The target was small ribosomal subunit protein eS17 from Thermoplasma acidophilum.

Target sequence: MGSIRPFNVKRTAEELADKFPNVFGDKFEENKKKLEKMMPDVSKRTINMIAGYITRYAVKKKEKAKREIEENSLN

Starting nanobody (VHH), numbered sequentially along the chain: EVQLLESGGGEVQPGGSLRLSCAASGFTFSIYVMSWYRQAPGKQREWVSVITTAGTTFYAESVKGRFTISRDNAKNTLYLQMSSLRAEDTAVYYCVRVDFRISGGGLTVEPYWGQGTLVTVKP

Predicted structure:
């Protein structure tokens, strides 16, 4: 079983979104620019991959939280 | 030894202002992203603000327009100017050095936490 693992874009995007809630929104280009400023030493290709995932992750997280609030308000 | 020492906390009336300071030592302050977090009694730690090495700032929605993060690289000091304080701002405020590390095939955010300073907004 190999010990070499490819860069895990999903884990990275989720870590960033969880550590900085509400910094990343639903706009890819805005998220990309924010990531570039936060991590200037990370390659632009890697930034693009993280920005793509983090954009979709932020939307999913907001939609999940909205459904949970609606469900909790139903007695 | 890395040290983050917060100060400037205290008791304040609603609508009042406080300035928090964080004195950093034991590392090259200017090359790190710095952040403030807070923890109210009985709640989880909550992100407040972050400032990049180039001085770009981001804020949690709950504090936007009322709090200002800044840094003075010559003095190795991080600041949080708080104004229009409300009861819900009562918390221990933590200075945080943010480290972006590659580990296990990904990038992780590894915070280094200060000791915290208590801010109490009286009812």
């Amino acid at each position: 079983m190999g010990s070499i693992r490819p860069f895990n874009v999903k884990r990275t995007a989720e870590e960033l979104a969880d550590k900085f809630p509400n910094v990343f929104g639903d706009k890819f280009e805005e998220n990309k620019k924010k990531l570039e400023k936060m991590m200037p030493d990370v390659s632009k290709r890697t930034i693009n991959m993280i920005a793509g995932y983090i954009t979709r992750y932020a939307v999913k997280k907001k939609e999940k939280a909205k459904r949970e609030i609606e469900e909790n308000s139903l007695n | 030894e890395v040290q983050l020492l917060e100060s400037g906390g205290g008791e304040v009336q609603p609508g009042g202002s406080l300035r928090l300071s964080c004195a950093a030592s034991g590392f090259t302050f200017s090359i790190y992203v710095m952040s403030w977090y807070r923890q109210a009694p009985g709640k989880q730690r909550e992100w407040v603000s972050v400032i990049t090495t180039a001085g770009t700032t981001f804020y949690a929605e709950s504090v936007k327009g009322r709090f200002t993060i800044s840094r003075d690289n010559a003095k190795n000091t991080l600041y949080l100017q708080m104004s229009s304080l409300r009861a819900e701002d009562t918390a221990v405020y933590y200075c945080v050095r943010v480290d972006f590390r590659i580990s296990g095939g990904g990038l992780t955010v590894e915070p280094y936490w200060g000791q915290g300073t208590l801010v109490t907004v009286k009812p």

All structures and effects on binding were computed, and none was measured.

In trial 1, the F58W variant was set against the starting design, the first parent, and its predicted binding was indistinguishable. In the binder's CDR2, F58 rested against target V23, K34 and M38, and the larger tryptophan ring covered the same residues. Elsewhere, binder P111 reached target K19, while binder T52 left target M38 and the backbone of binder G104 lost its hydrogen bond to target R11. The swap was not kept.

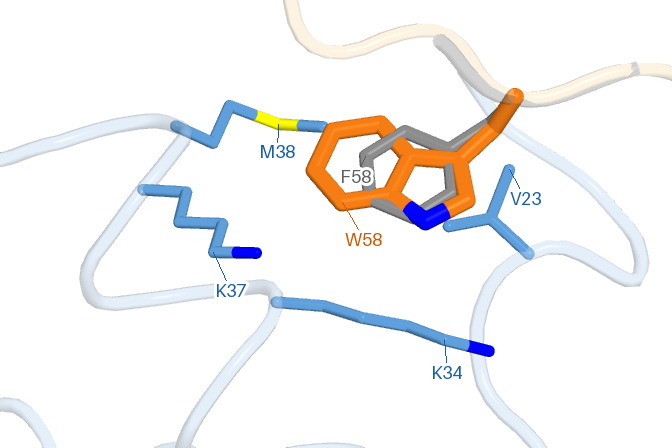
F58W beside target V23, K34, K37 and M38, with the old side chain in gray, the new one in orange and target residues in blue. These views use one predicted model apiece and draw its polar contacts as dashes; the text counts only contacts that most of the models share.

In trial 2, V109H was predicted to reduce affinity sharply compared with the parent. V109, in CDR3, had packed against target E15, K19 and F20 while its backbone hydrogen-bonded to E15 and K19. The histidine variant could not be placed reliably, so a poor fit of the larger, polar ring was only an inference.

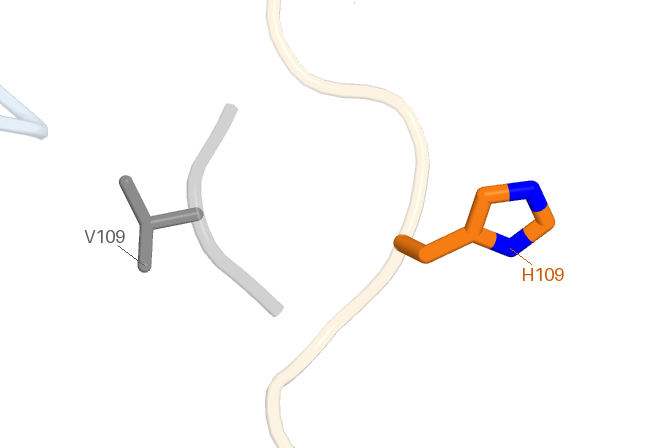
V109H, with the old binder laid onto the new pose and no target residue near enough to draw.

Carrying F29S in trial 3, the modelled complex appeared far less stable than the parent. F29, in CDR1, had no consistent contact with the target, and the variant gave no trustworthy pose, so contacts did not explain the loss. A phenylalanine here commonly packs into the nanobody's own core, and serine may have left the loop unsupported.

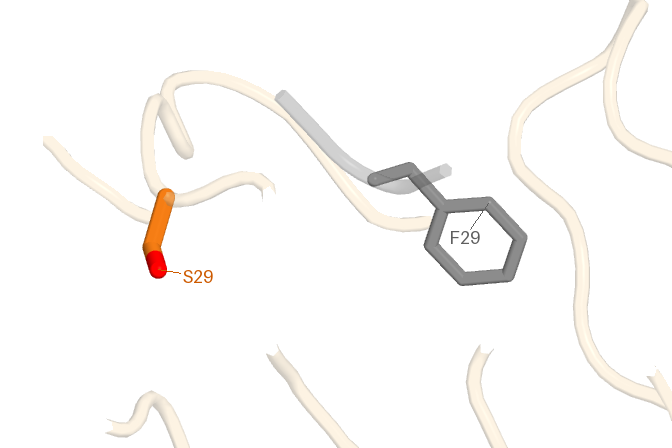
F29S, with the old binder overlaid on the new pose and no target residue within drawing range.

For the G106Y variant in trial 4, the interface was predicted to bind slightly better. The CDR3 glycine had only grazed target F7, N8 and T12, whereas tyrosine lay against target R11, plausibly because an aromatic ring pairs well with arginine's flat, charged end. Binder F100 also gained contact with target F20, although binder G104 lost its backbone hydrogen bond to R11. This variant became the parent.

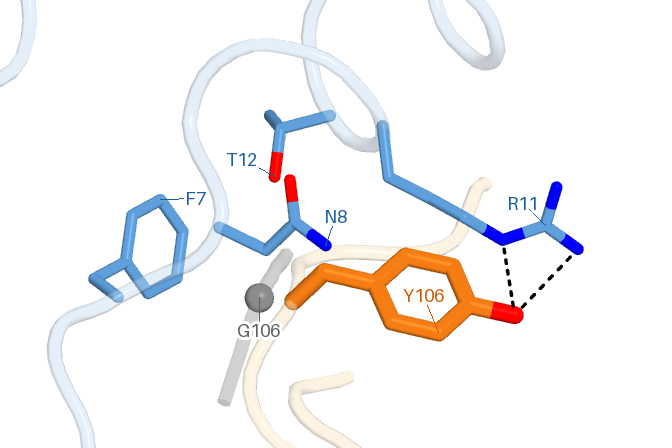
G106Y with target F7, N8, R11 and T12.

Trial 5 set V109I against the new parent, and its computed binding was inferior. Isoleucine still touched target E15, L16 and K19, but lost both the contact with F20 and the backbone hydrogen bond to K19. Binder W47, F58 and F100 also lost some of their existing contacts. Even one extra carbon seemed hard to accommodate here.

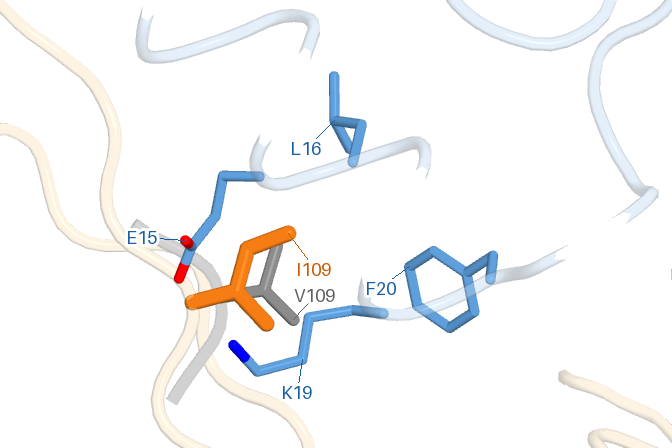
V109I with target E15, L16, K19 and F20.

In trial 6, F58Q was predicted to lower affinity far below the parent's. Phenylalanine had covered target V23, K34 and M38, and no dependable pose emerged with glutamine. That patch, formed by two hydrophobic side chains and a lysine with its long carbon stem, probably suited a ring much better than a flexible amide.

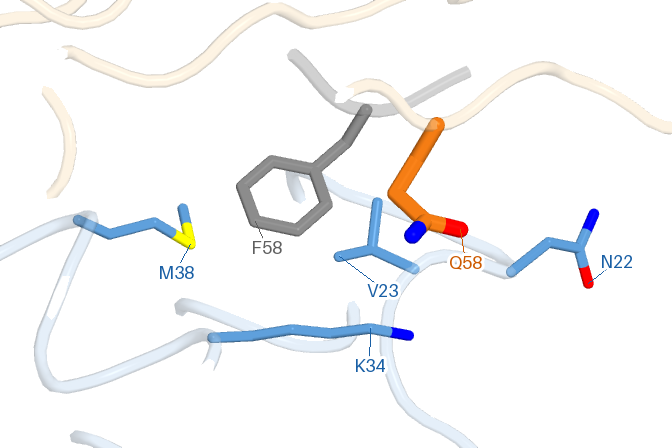
F58Q with target N22, V23, K34 and M38.

With F58W in trial 7, now alongside Y106, the modelled complex appeared more stable than the parent. Tryptophan met the same target residues as phenylalanine had: V23, K34 and M38. Its broader ring may have covered them more fully, but the contacts did not establish why a swap that was neutral in trial 1 helped here. The parent now carried G106Y and F58W.

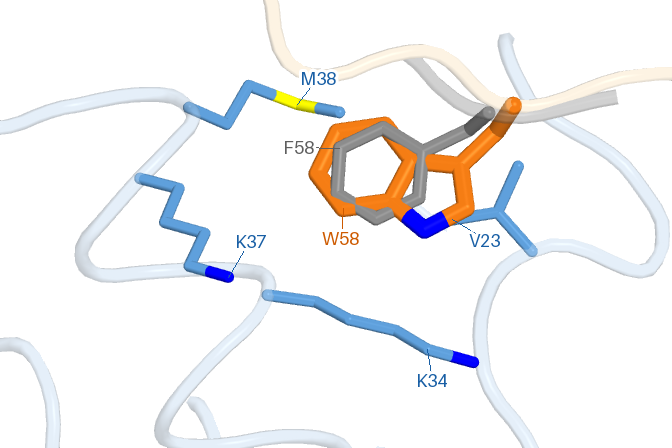
F58W with target V23, K34, K37 and M38.

For V109I on this parent, in trial 8, the interface was predicted to bind worse. This time isoleucine retained all of valine's packing, including target F20, yet the backbone hydrogen bond to target K19 disappeared again. The repeated loss suggested that the extra bulk nudged the binder's backbone out of position.

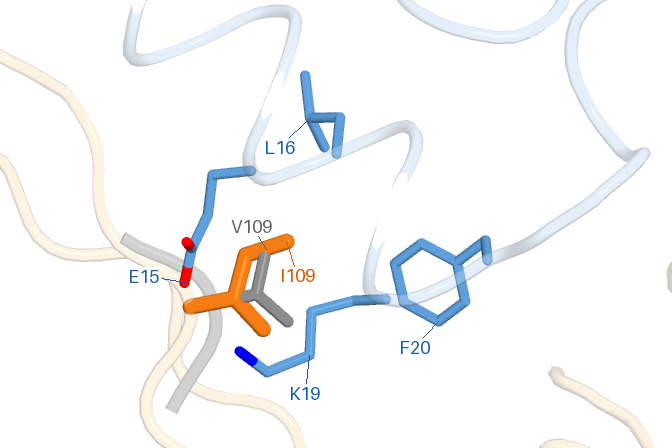
V109I beside target E15, L16, K19 and F20.

In trial 9, the T56S variant was compared with the parent, and its predicted binding was about the same. Threonine in CDR2 had leaned on target K37, which serine, lacking the methyl group, only brushed. Binder W58 picked up contact with K37 and may have compensated. The parent kept T56.

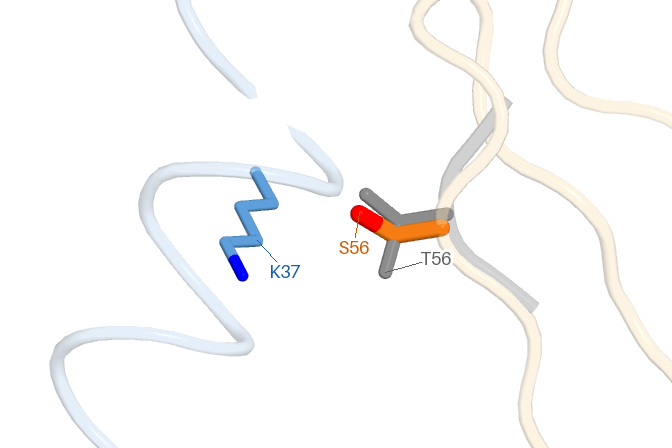
T56S with target K37.

V109Y, in trial 10, was predicted to reduce affinity greatly relative to the parent. Valine had nestled among target E15, L16, K19 and F20, but tyrosine touched only K19 and lost the backbone hydrogen bonds. Binder F100 also came away from target F20 and M38. The ring was probably too large to let the loop sit against the target helix.

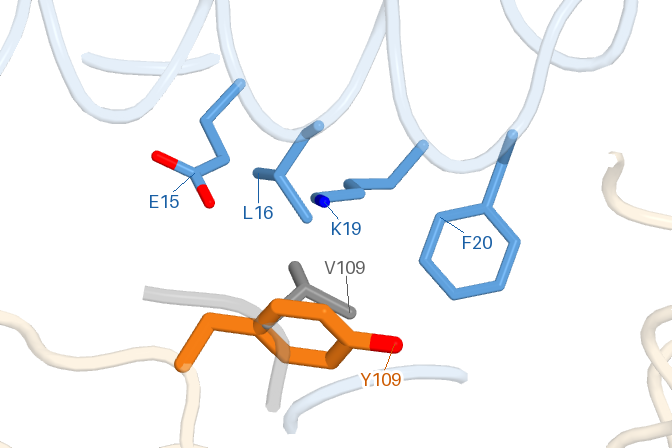
V109Y with target E15, L16, K19 and F20.

Carrying V109R in trial 11, the computed complex appeared much less stable than the parent. Arginine preserved none of valine's packing or backbone hydrogen bonds and ended up near target R11, where the positive charges would be expected to repel. Hydrogen bonds from binder G105 to target N8 and from binder Y106 to target R11 also vanished. Charge may have compounded the size problem shared by every swap at 109.

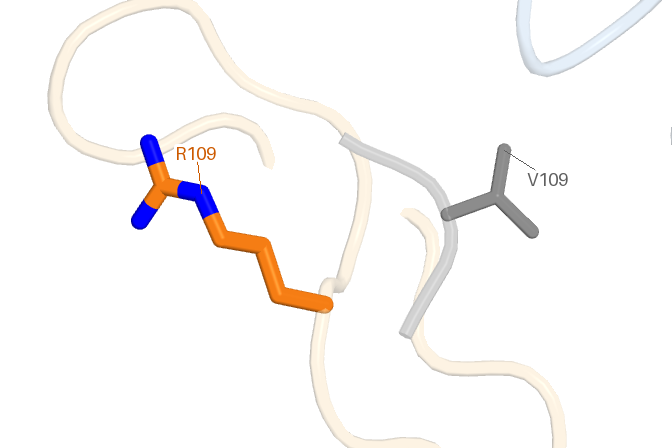
V109R, with the old binder laid onto the new pose and no target residue close enough to show.

For the T56Y variant in trial 12, the interface was predicted to bind no differently. Tyrosine rested on target K37 as threonine had. With both a smaller and a larger side chain tolerated, position 56 looked like an edge site with room to spare. The parent was unchanged.

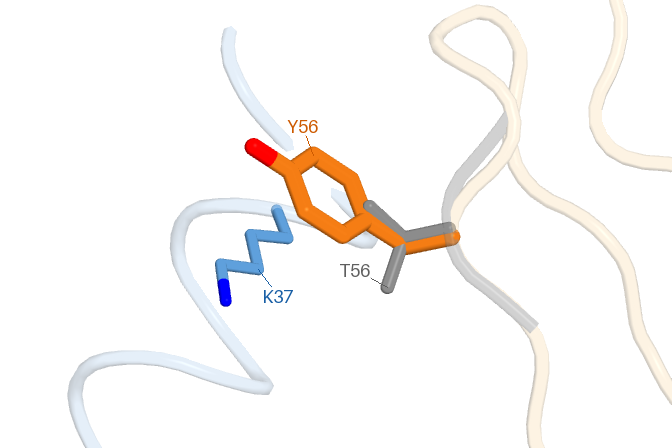
T56Y with target K37.

Trial 13 set L107W against the parent, and its modelled binding was weaker. The CDR3 leucine had contacted target T12, L16 and M39. Tryptophan kept the backbone hydrogen bond to T12 and added target F7 and V42, but gave up L16, while binder I102 lost its own contact with F7. The bigger ring may have reached farther at the cost of a close fit.

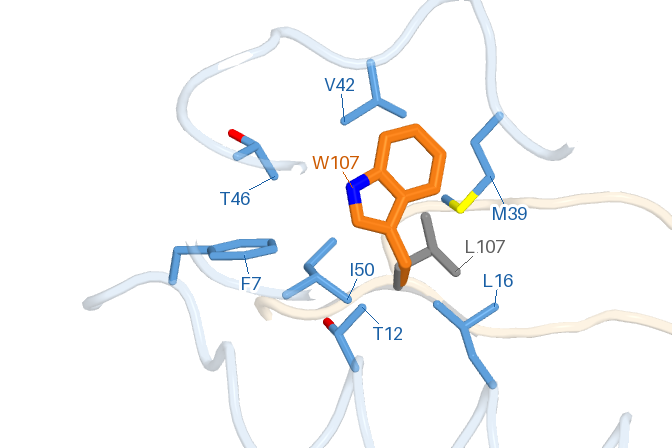
L107W with target F7, T12, L16, M39, V42, T46 and I50.

In trial 14, Y106L was predicted to reduce affinity compared with the parent. In this parent, tyrosine both packed against target R11 and hydrogen-bonded to it, whereas leucine offered only packing. Binder G105 switched its backbone partner from target N8 to F7, and binder V109 lost its hydrogen bond to target E15. Hydrophobic bulk alone was apparently no substitute for tyrosine.

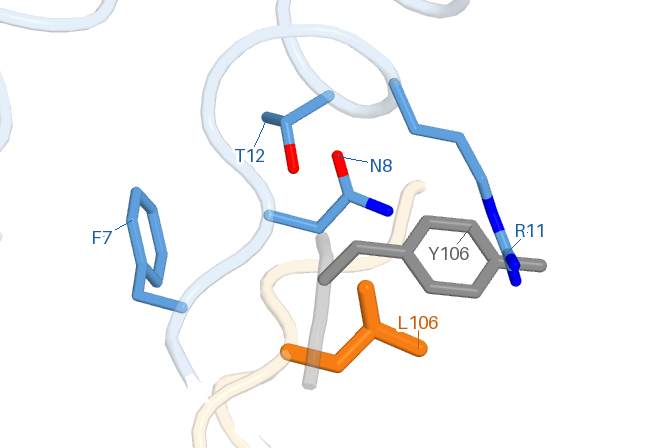
Y106L with target F7, N8, R11 and T12.

With T108K in trial 15, the modelled complex appeared as stable as the parent. At this CDR3 position, both side chains merely skimmed target E15, and no salt bridge formed despite the opposite charges of lysine and glutamate. New contacts from binder I102 and L107 to target M1 brought no evident benefit, and T108 stayed.

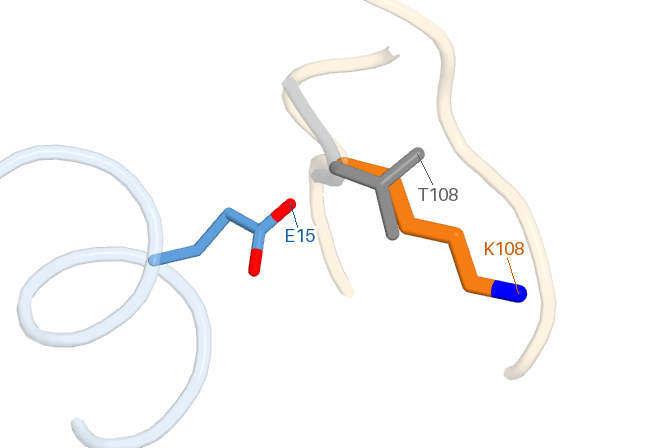
T108K with target E15.

For the W58Y variant in trial 16, the interface was predicted to bind about as well as the parent's. Tyrosine stayed on target K34 but no longer reached V23 or M38, while binder T52 took up contact with M38. Together with the glutamine result, this suggested that having an aromatic ring mattered more than which ring it was. W58 was retained.

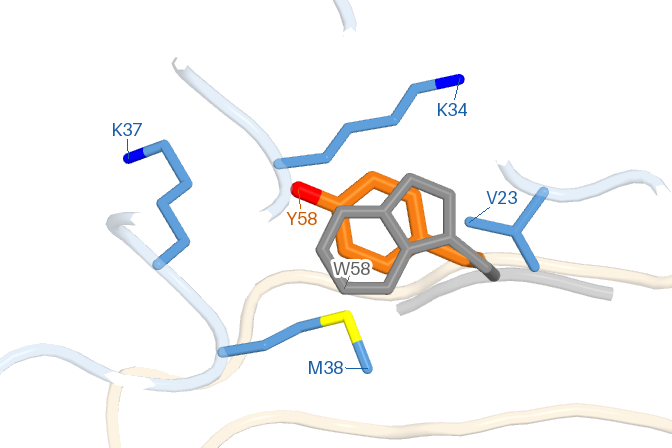
W58Y with target V23, K34, K37 and M38.

In trial 17, the P111D variant was set against the parent, and its predicted binding was slightly superior. The CDR3 proline had made no lasting contact, whereas aspartate formed a salt bridge with target K19. The pose also shifted: binder F100 left target F20, M38 and M39 for T12 and E15, and binder T52 met target M38. The charge pair was a plausible source of the gain, but its effect could not be separated from the rearrangement. The swap was kept.

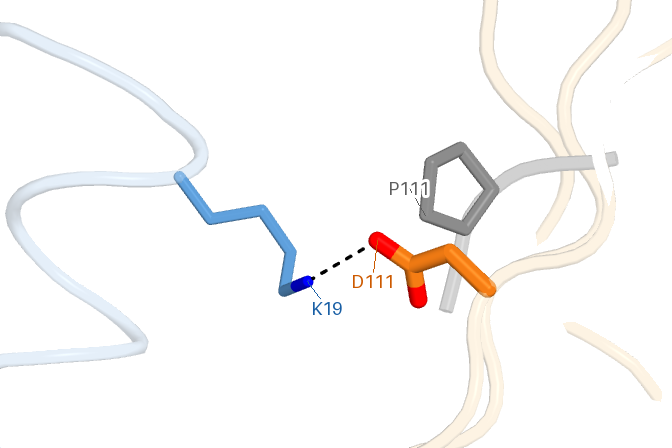
P111D with target K19.

The best design overall carried F58W, G106Y and P111D: EVQLLESGGGEVQPGGSLRLSCAASGFTFSIYVMSWYRQAPGKQREWVSVITTAGTTWYAESVKGRFTISRDNAKNTLYLQMSSLRAEDTAVYYCVRVDFRISGGYLTVEDYWGQGTLVTVKP

It was predicted to bind far better than the starting design, though its interface was modelled with only moderate confidence. Part of its CDR3 now ran along the target's N-terminal stretch, with binder G105, L107 and V109 pairing backbone to backbone with target F7, R5 and S3, respectively. Binder Y106 lay on target I4, R5 and P6, and binder I102 on target F7, V42 and T46. The explanations for positions 106, 107 and 109 therefore belonged to the earlier pose and went untested in this one.

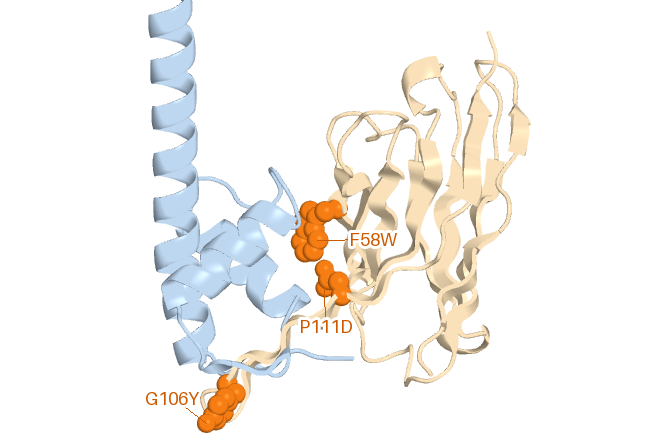
The whole final complex, with the target in pale blue, the binder in pale orange and side chains that differ from the start as orange spheres.

Overall, the predictions favored hydrophobic cover for the target surface around F20, P21, V23 and M38. Binder W47, V50 and V98, which were never varied, supplied it along with an aromatic residue at 58, where tryptophan and tyrosine performed alike. In CDR3, they favored tyrosine at 106, leucine over tryptophan at 107, a compact valine at 109 and, slightly, aspartate at 111 opposite target K19. Binder positions 56 and 108 tolerated the swaps tried. The changes to avoid were a larger side chain at 109, a flexible polar residue in place of the ring at 58, and serine in place of F29, even though that residue made no steady contact with the target.